The target is an Hpt domain-containing protein from Alphaproteobacteria.

Target sequence: METKAKLRITIDKDLEDIVPGYLENREKDVILLPQAIRENNFDSLKMIGHRMKGSGAGYGFQQISDIGNSIEQAAAIQDLATIRDCLDQLIDYLGKIEVVYE

Starting antibody Fv, numbered sequentially along each chain: VH: EVQLQESGPSLVKPSQTLSLTCSVTGDSFNELYMSWIRKFPGNKLEYMGYIFKSGLASYHPSLKSRISITRDTSKNQYYLQLNSVTTEDTATYYCASGGLDVWGAGTTVTVSS VL: DIVLTQSPATLSVTPGDSVSLSCRASQSINENLHWYQQKSHESPRLLIKYADELLSGIPSRFSGSGSGTDFTLSINSVETEDFGMYFCQQDLTELLTFGGGTKLEIK

Folding the sequences together gives this model.
């Protein structure tokens, strides 16, 4: 039986006013990615991947940057199967993280 | 392990509001979103909508004018409100994890005069 | 809406029989098709995701196949605990839909 273990992310307290909005925008990406996949909109997929890649690590979410990089690379070669896998990884990651501010 | 349990009235009168609660117990609920599904008499299943961790919700278009899904993180609870019910809203109501792999036990609601 | 049509509506079998349940989508849904079992007085249980990926803990007598519009759930050598309802569900679109179900019952 698989369990979904919580993943604690410790973030500088100075960022506590910003991080919730950042994560909410990643939830909106979870809405946008299936739409872009369905439409074969590789330009949108590249753009979403690029902004995730460029932003995640700066807030302490390295895996968001890694997933974003994978989306961008897969969109460049029109590999929808890989993009769907990345979407599943993003959903799993956002669900299991618990942000703690110090 | 995570356990989900629906609660609320079993009988609601037409034109009133149906209010249900989904309580999460056991292990932490580590899902990005929680869904509500209902099963009509005759075994038809309908996906009603979902709510993200942030409180952002999305609804089935046919219900959008009368449905509300909310949550209270301090209580580990999620809520379904369905306004202006009719006998066609008689169903068993379920909450479920985002991947629909963990379901609550379901609560049967009858809408009748 | 994407309509999922399951057939047959009822399938009567003897334990030990092998069976196939059909789910047909009104348009291509790629591999975004999942199978659930619901026994009497129980909640639905996810058996197979993405057409052919068997969930951990589900007996190996269950299998799935198909892509696009035509999908099949197969049960090799039905056991008495397998009787109940089976539903397919698609999530290609944000408007998730379920099939009407197939009732697997003892002959």
């Amino acid at each position: 039986m698989e369990t979904k273990a919580k993943l604690r992310i410790t973030i500088d307290k100075d960022l506590e006013d910003i991080v919730p909005g950042y994560l909410e925008n990643r939830e909106k990406d979870v809405i946008l990615l299936p739409q872009a996949i369905r439409e074969n909109n590789f330009d949108s997929l590249k753009m979403i991947g690029h902004r995730m890649k460029g932003s995640g690590a700066g807030y302490g979410f390295q895996q968001i940057s890694d997933i974003g990089n994978s989306i961008e690379q897969a969109a460049a070669i029109q590999d929808l199967a890989t993009i769907r896998d990345c979407l599943d990884q993003l959903i799993d990651y956002l669900g299991k993280i618990e942000v703690v501010y110090e | 392990e995570v356990q989900l349990q629906e609660s609320g009235p079993s009988l609601v009168k037409p034109s009133q509001t149906l209010s249900l609660t989904c309580s999460v117990t056991g292990d932490s609920f580590n899902e990005l979103y929680m869904s509500w599904i209902r099963k009509f008499p005759g075994n038809k299943l309908e996906y009603m909508g979902y709510i993200f961790k942030s409180g952002l919700a999305s609804y089935h278009p046919s219900l959008k004018s009368r449905i509300s899904i909310t949550r209270d993180t301090s209580k580990n609870q999620y809520y379904l409100q369905l306004n202006s019910v009719t006998t066609e809203d008689t169903a068993t109501y379920y909450c479920a994890s985002g991947g629909l792999d963990v379901w609550g036990a379901g609560t049967t609601v009858t809408v009748s005069s | 809406d994407i309509v999922l049509t399951q057939s047959p509506a009822t399938l009567s079998v003897t334990p030990g029989d092998s069976v196939s349940l059909s789910c047909r989508a009104s348009q291509s849904i790629n591999e975004n098709l999942h199978w659930y079992q619901q026994k009497s007085h129980e909640s639905p249980r996810l058996l197979i995701k993405y057409a052919d990926e068997l969930l951990s803990g589900i007996p190996s007598r269950f299998s799935g196949s198909g892509s696009g519009t035509d999908f099949t759930l197969s049960i090799n050598s039905v056991e008495t605990e397998d009787f109940g309802m089976y539903f397919c569900q698609q999530d290609l679109t944000e408007l998730l839909t379920f099939g009407g179900g197939t009732k697997l019952e003892i002959k």

All structures and binding effects described here are computed predictions, not measurements.

## Heavy-chain N30E and light-chain L92D

Heavy-chain N30, in CDR-H1, hydrogen-bonds to the backbone of target K4 and touches K6 and K96. Light-chain L92, in CDR-L3, makes a backbone hydrogen bond to target R38. The N30E/L92D form is predicted to grip the target far less tightly than the starting design. E30 forms a salt bridge with K6 but loses K4 and K96, while D92 keeps its bond and rests against R38. The new charges may not repay the lost contacts, though either substitution could be responsible.

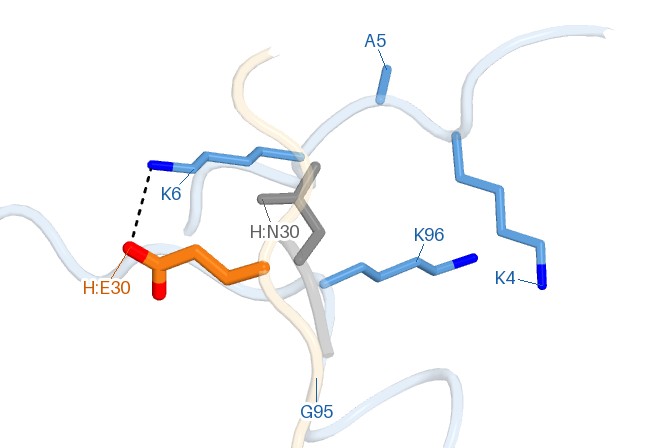
Heavy-chain N30E near target K4, K6 and K96, with the old side chain gray, the new one orange and target residues blue. Dashes in these pictures mark polar contacts in a single prediction; only those that persist from model to model count as bonds in the text.

## Light-chain D91S

Light-chain D91, in CDR-L3, has no lasting contact with the target. D91S makes for a better predicted binder and becomes the current lead. S91 also stays clear of the target, but heavy-chain S28 and L56 now reach target K6 and K28, respectively. The effect is presumably indirect, perhaps through loop conformation or the removal of a negative charge.

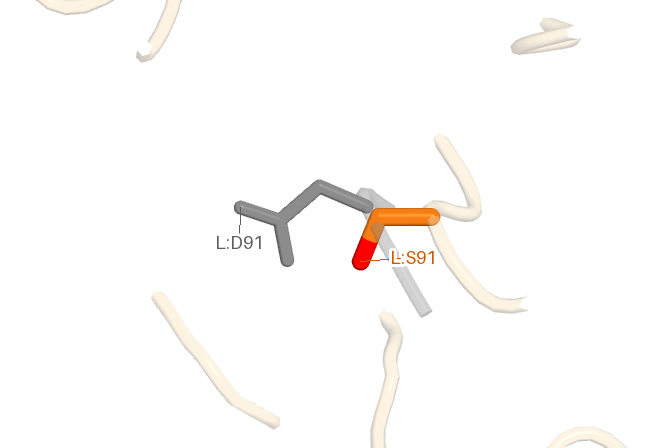
Light-chain D91S, with no target residue close enough to be drawn.

## Light-chain N32F

Light-chain N32, in CDR-L1, makes no persistent target contact. Its substitution by phenylalanine improves predicted binding and is carried forward. F32 lies against target I37 and R84, and light-chain Y50 contacts and hydrogen-bonds to target D88, although the L56–K28 contact and the L92–R38 bond are lost. The ring probably covers nonpolar surface, on the isoleucine and the arginine's stem, that asparagine left unused.

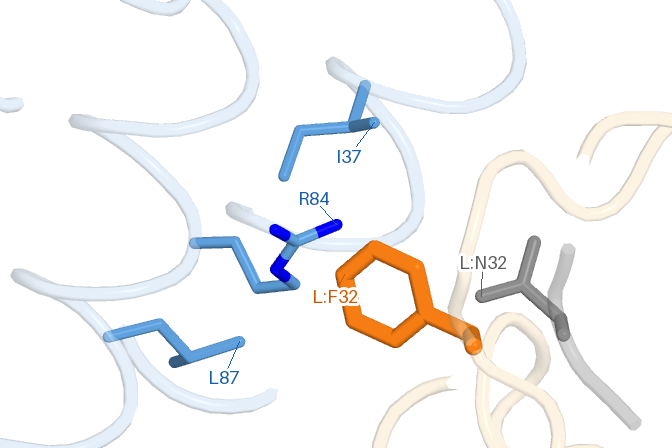
Light-chain N32F beside target I37, R84 and L87.

## Light-chain F32Y and Y50G

Light-chain F32 touches target I37 and R84, while Y50, in CDR-L2, lies against R84 and D88 and hydrogen-bonds to the latter. For predicted binding, F32Y with Y50G is severely detrimental, and no reliable complex emerges. Glycine removes both ring and hydroxyl, a plausible cause, but the hydroxyl added at position 32 cannot be judged separately.

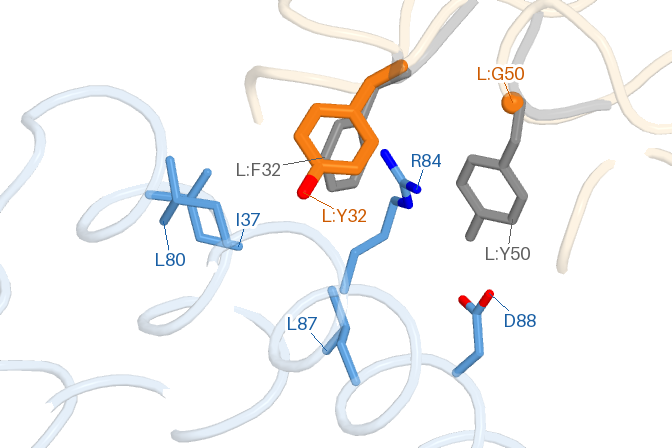
Light-chain F32Y and Y50G, laid onto the earlier pose near target I37, R84 and D88.

## Heavy-chain L32N and D101W

Heavy-chain L32, in CDR-H1, sits among target E27, V30, I91 and L94, whereas D101, in CDR-H3, only grazes target M1. After L32N and D101W, modelled binding moves sharply downward from the current lead, and the antibody's placement becomes uncertain. Polar asparagine probably suits this largely hydrophobic patch poorly, though the bulky tryptophan may also contribute.

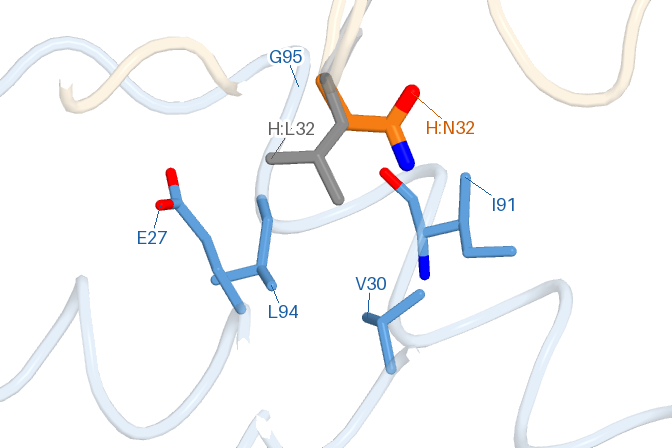
Heavy-chain L32N among target E27, V30, I91 and L94.

## Heavy-chain S54D and light-chain Y50R

Heavy-chain S54, in CDR-H2, hydrogen-bonds to target E27 through both backbone and side chain, and light-chain Y50 engages target R84 and D88. Together, S54D and Y50R greatly lower predicted affinity, leaving no dependable binding mode. Either could introduce repulsion: aspartate beside E27, or arginine beside R84 despite the nearby D88.

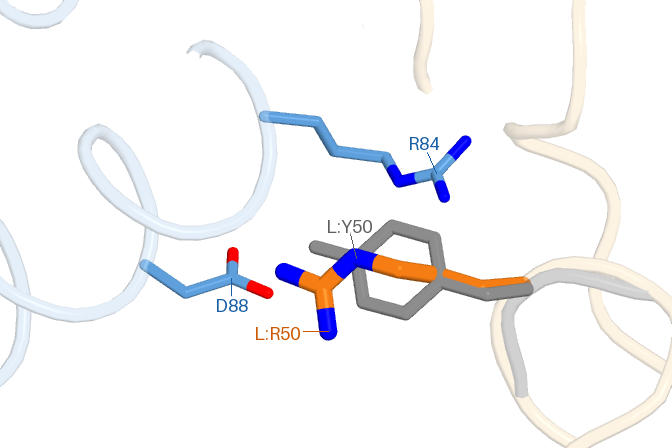
Light-chain Y50R, laid onto the earlier pose near target R84 and D88.

## Heavy-chain F52L

Heavy-chain F52, in CDR-H2, rests on target E27 and I31. The F52L form is expected to hold the target much less tightly than the current lead. L52 touches the same residues, and heavy-chain Y33 gains contact with target V30, so the contacts do not explain the loss. A flat ring may simply cover this helical surface better than a branched side chain.

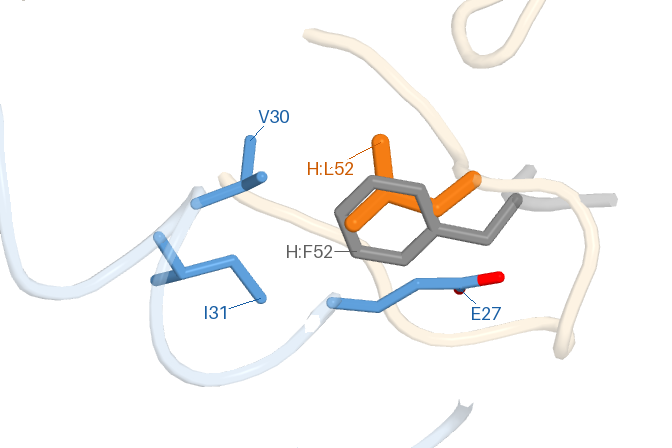
Heavy-chain F52L beside target E27, V30 and I31.

## Heavy-chain N30L and L32Y

Heavy-chain N30 contacts target K4, K6 and K96, and L32 occupies the patch around target V30, I91 and L94. N30L with L32Y makes for a far worse predicted binder, without a credible docked structure. Tyrosine may be too large for the patch, and leucine cannot make a side-chain hydrogen bond, but this mutant does not separate the two effects.

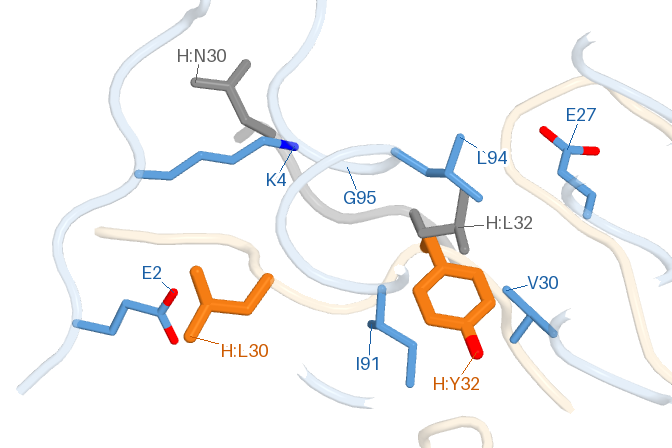
Heavy-chain L32Y and N30L near target K4, V30, I91 and L94.

## Light-chain Y50Q

Light-chain Y50 lies across target R84 and D88 and hydrogen-bonds to D88. Changing it to glutamine severely worsens predicted binding, and no convincing complex is obtained. Because this substitution stands alone, it suggests that hydrogen-bonding capacity is insufficient without tyrosine's ring and reach. That reading also fits the glycine and arginine mutants.

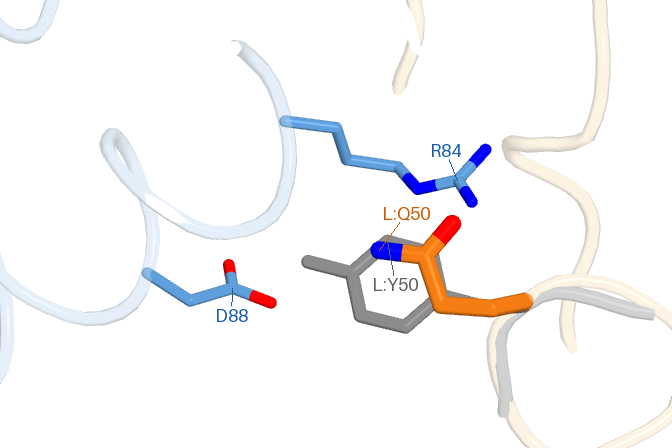
Light-chain Y50Q, laid onto the earlier pose near target R84 and D88.

## Heavy-chain N30S and light-chain E31D

Heavy-chain N30 bonds to the backbone of target K4 and touches K6 and K96, while light-chain E31, in CDR-L1, only brushes target R84. In the prediction, N30S with E31D is beneficial, and the mutant becomes the current lead. S30 touches K96 and shares a backbone-to-backbone hydrogen bond with it, D31 forms a salt bridge with R84, and light-chain I2 reaches target R38. The shorter acid may position its charge better, although the credit cannot be divided.

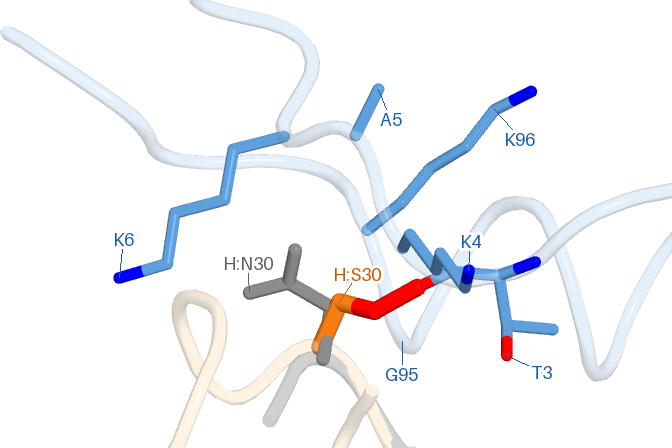
Heavy-chain N30S near target K4, K6 and K96.

## Heavy-chain L56I and G99Q

Heavy-chain L56, in CDR-H2, touches target E24, and G99, in CDR-H3, has no stable contact. With L56I and G99Q, modelled binding moves upward from the current lead, and both are retained. I56 stays on E24, while Q99 hydrogen-bonds to target D88 and lies against I91. Heavy-chain S54 gains contact with E24, and L32 loses E27. Glutamine plausibly fills empty space and supplies a donor for the acid, but neither substitution is tested alone.

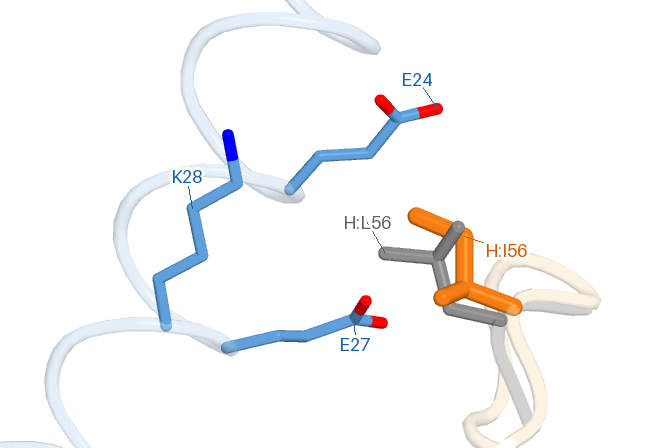
Heavy-chain L56I beside target E24, E27 and K28.

## Heavy-chain L32R

Heavy-chain L32 now contacts target V30, I91 and L94, all hydrophobic. Relative to the current lead, L32R drastically lowers predicted affinity and yields no trustworthy complex. Burying a long, charged side chain here is probably costly. Together with the asparagine and tyrosine mutants, this points to a site suited to a compact, nonpolar residue.

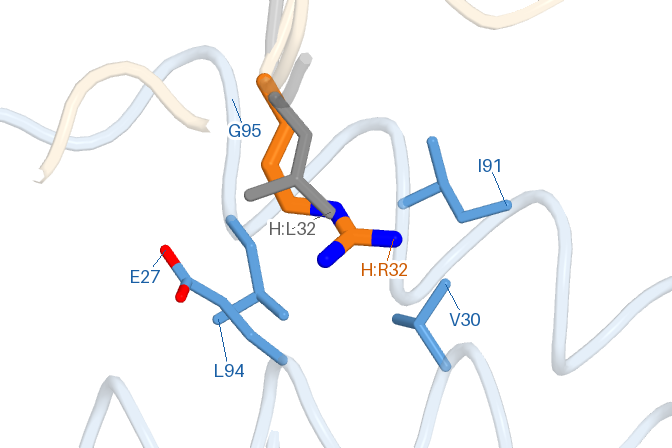
Heavy-chain L32R, laid onto the earlier pose near target V30, I91 and L94.

## Heavy-chain F52Y and S54E

Heavy-chain F52 covers target E27 and I31, while S54 touches E24 and hydrogen-bonds to E27. The F52Y/S54E form is predicted to grip far less tightly, and its position on the target is unresolved. As with S54D, an acid near two target glutamates is a likely liability. Both acids appear only in double mutants, however, and the tyrosine hydroxyl may also interfere.

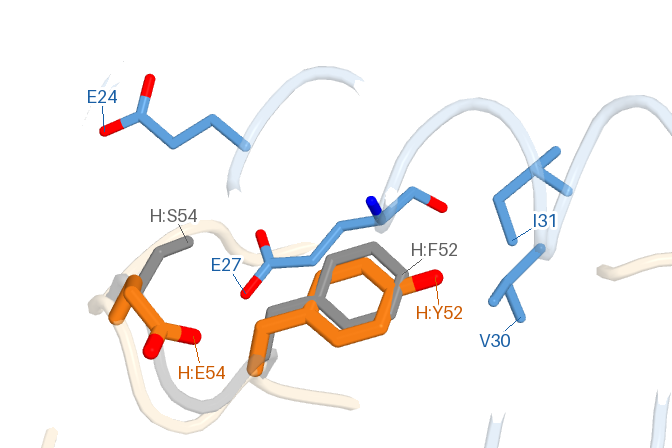
Heavy-chain F52Y and S54E, laid onto the earlier pose near target E24, E27 and I31.

## Heavy-chain Q99L and light-chain F32R

Heavy-chain Q99 bonds to target D88 and touches I91, and light-chain F32 rests against target I37 and R84. Q99L with F32R makes for a much worse predicted binder, with no well-defined docking. Leucine cannot preserve the side-chain hydrogen bond, and arginine would bring positive charge next to R84, so either could account for the decline.

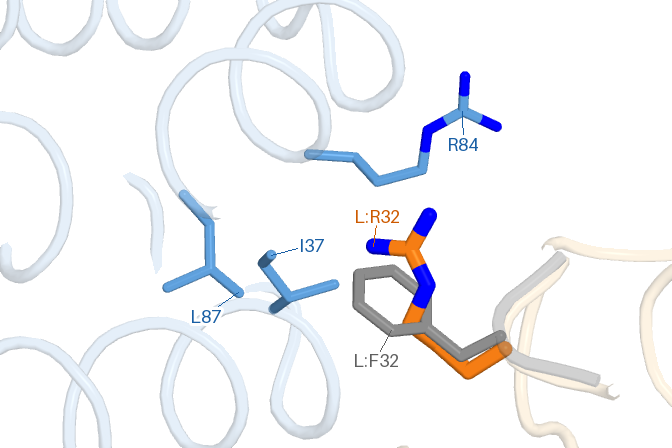
Light-chain F32R, laid onto the earlier pose near target I37, R84 and L87.

## Heavy-chain S30L

In the current lead, heavy-chain S30 touches only target K96. S30L leaves predicted binding essentially unchanged and is not adopted. L30 spreads over target K4, A5, K6 and K96, so additional contacts need not bring a benefit. This tolerance suggests that L32Y was the main liability in the N30L/L32Y mutant, although the backgrounds differ.

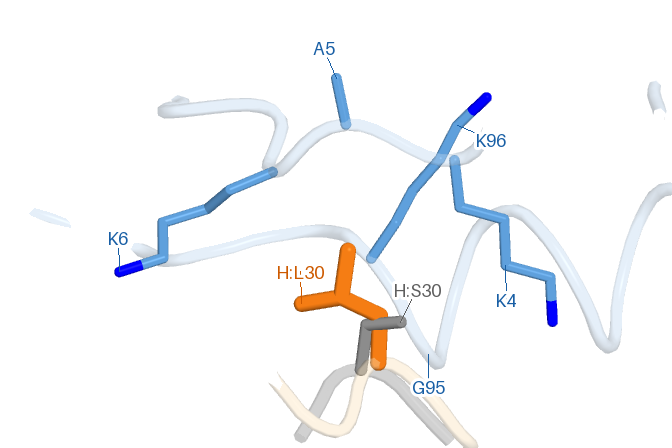
Heavy-chain S30L near target K4, A5, K6 and K96.

## The final design and the target's preferences

The best design carries heavy-chain N30S, L56I and G99Q with light-chain E31D, N32F and D91S. It is predicted to bind far better than the starting antibody, through a confidently modelled interface.

Final sequence: VH: EVQLQESGPSLVKPSQTLSLTCSVTGDSFSELYMSWIRKFPGNKLEYMGYIFKSGIASYHPSLKSRISITRDTSKNQYYLQLNSVTTEDTATYYCASGQLDVWGAGTTVTVSS VL: DIVLTQSPATLSVTPGDSVSLSCRASQSINDFLHWYQQKSHESPRLLIKYADELLSGIPSRFSGSGSGTDFTLSINSVETEDFGMYFCQQSLTELLTFGGGTKLEIK

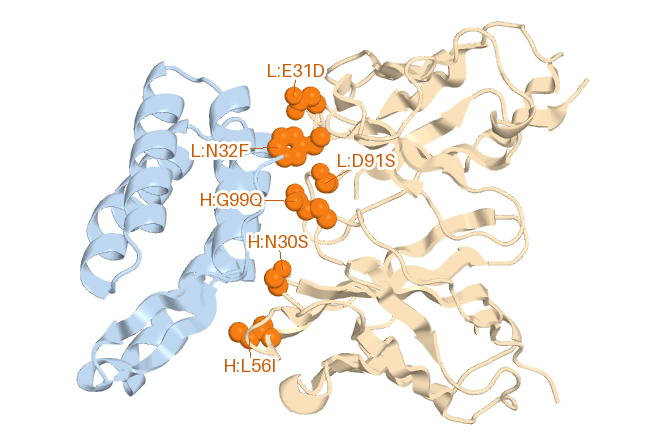
The final complex, with the target pale blue, the antibody pale orange and side chains that differ from the start as orange spheres.

Single substitutions give the firmest guidance. The predictions favor leucine at heavy-chain 32 against target V30, I91 and L94, and three aromatic residues: heavy-chain F52 over target E27 and I31, light-chain F32 against target I37 and R84, and light-chain Y50 across target R84 and D88. They also prefer serine to aspartate at light-chain 91, away from direct contact.

Paired substitutions more tentatively favor a small, neutral hydrogen-bonding residue at heavy-chain 54 for target E27, glutamine at heavy-chain 99 for target D88, and aspartate at light-chain 31 for target R84. Heavy-chain K53, which bonds to the target backbone at L94, G95 and I97, remains untested, and heavy-chain 30 accepts serine or leucine. The predictions argue against polar or bulky residues at heavy-chain 32, against replacing the aromatic rings with non-aromatic side chains and, less certainly, against acids beside target E24 and E27 or arginine beside target R84.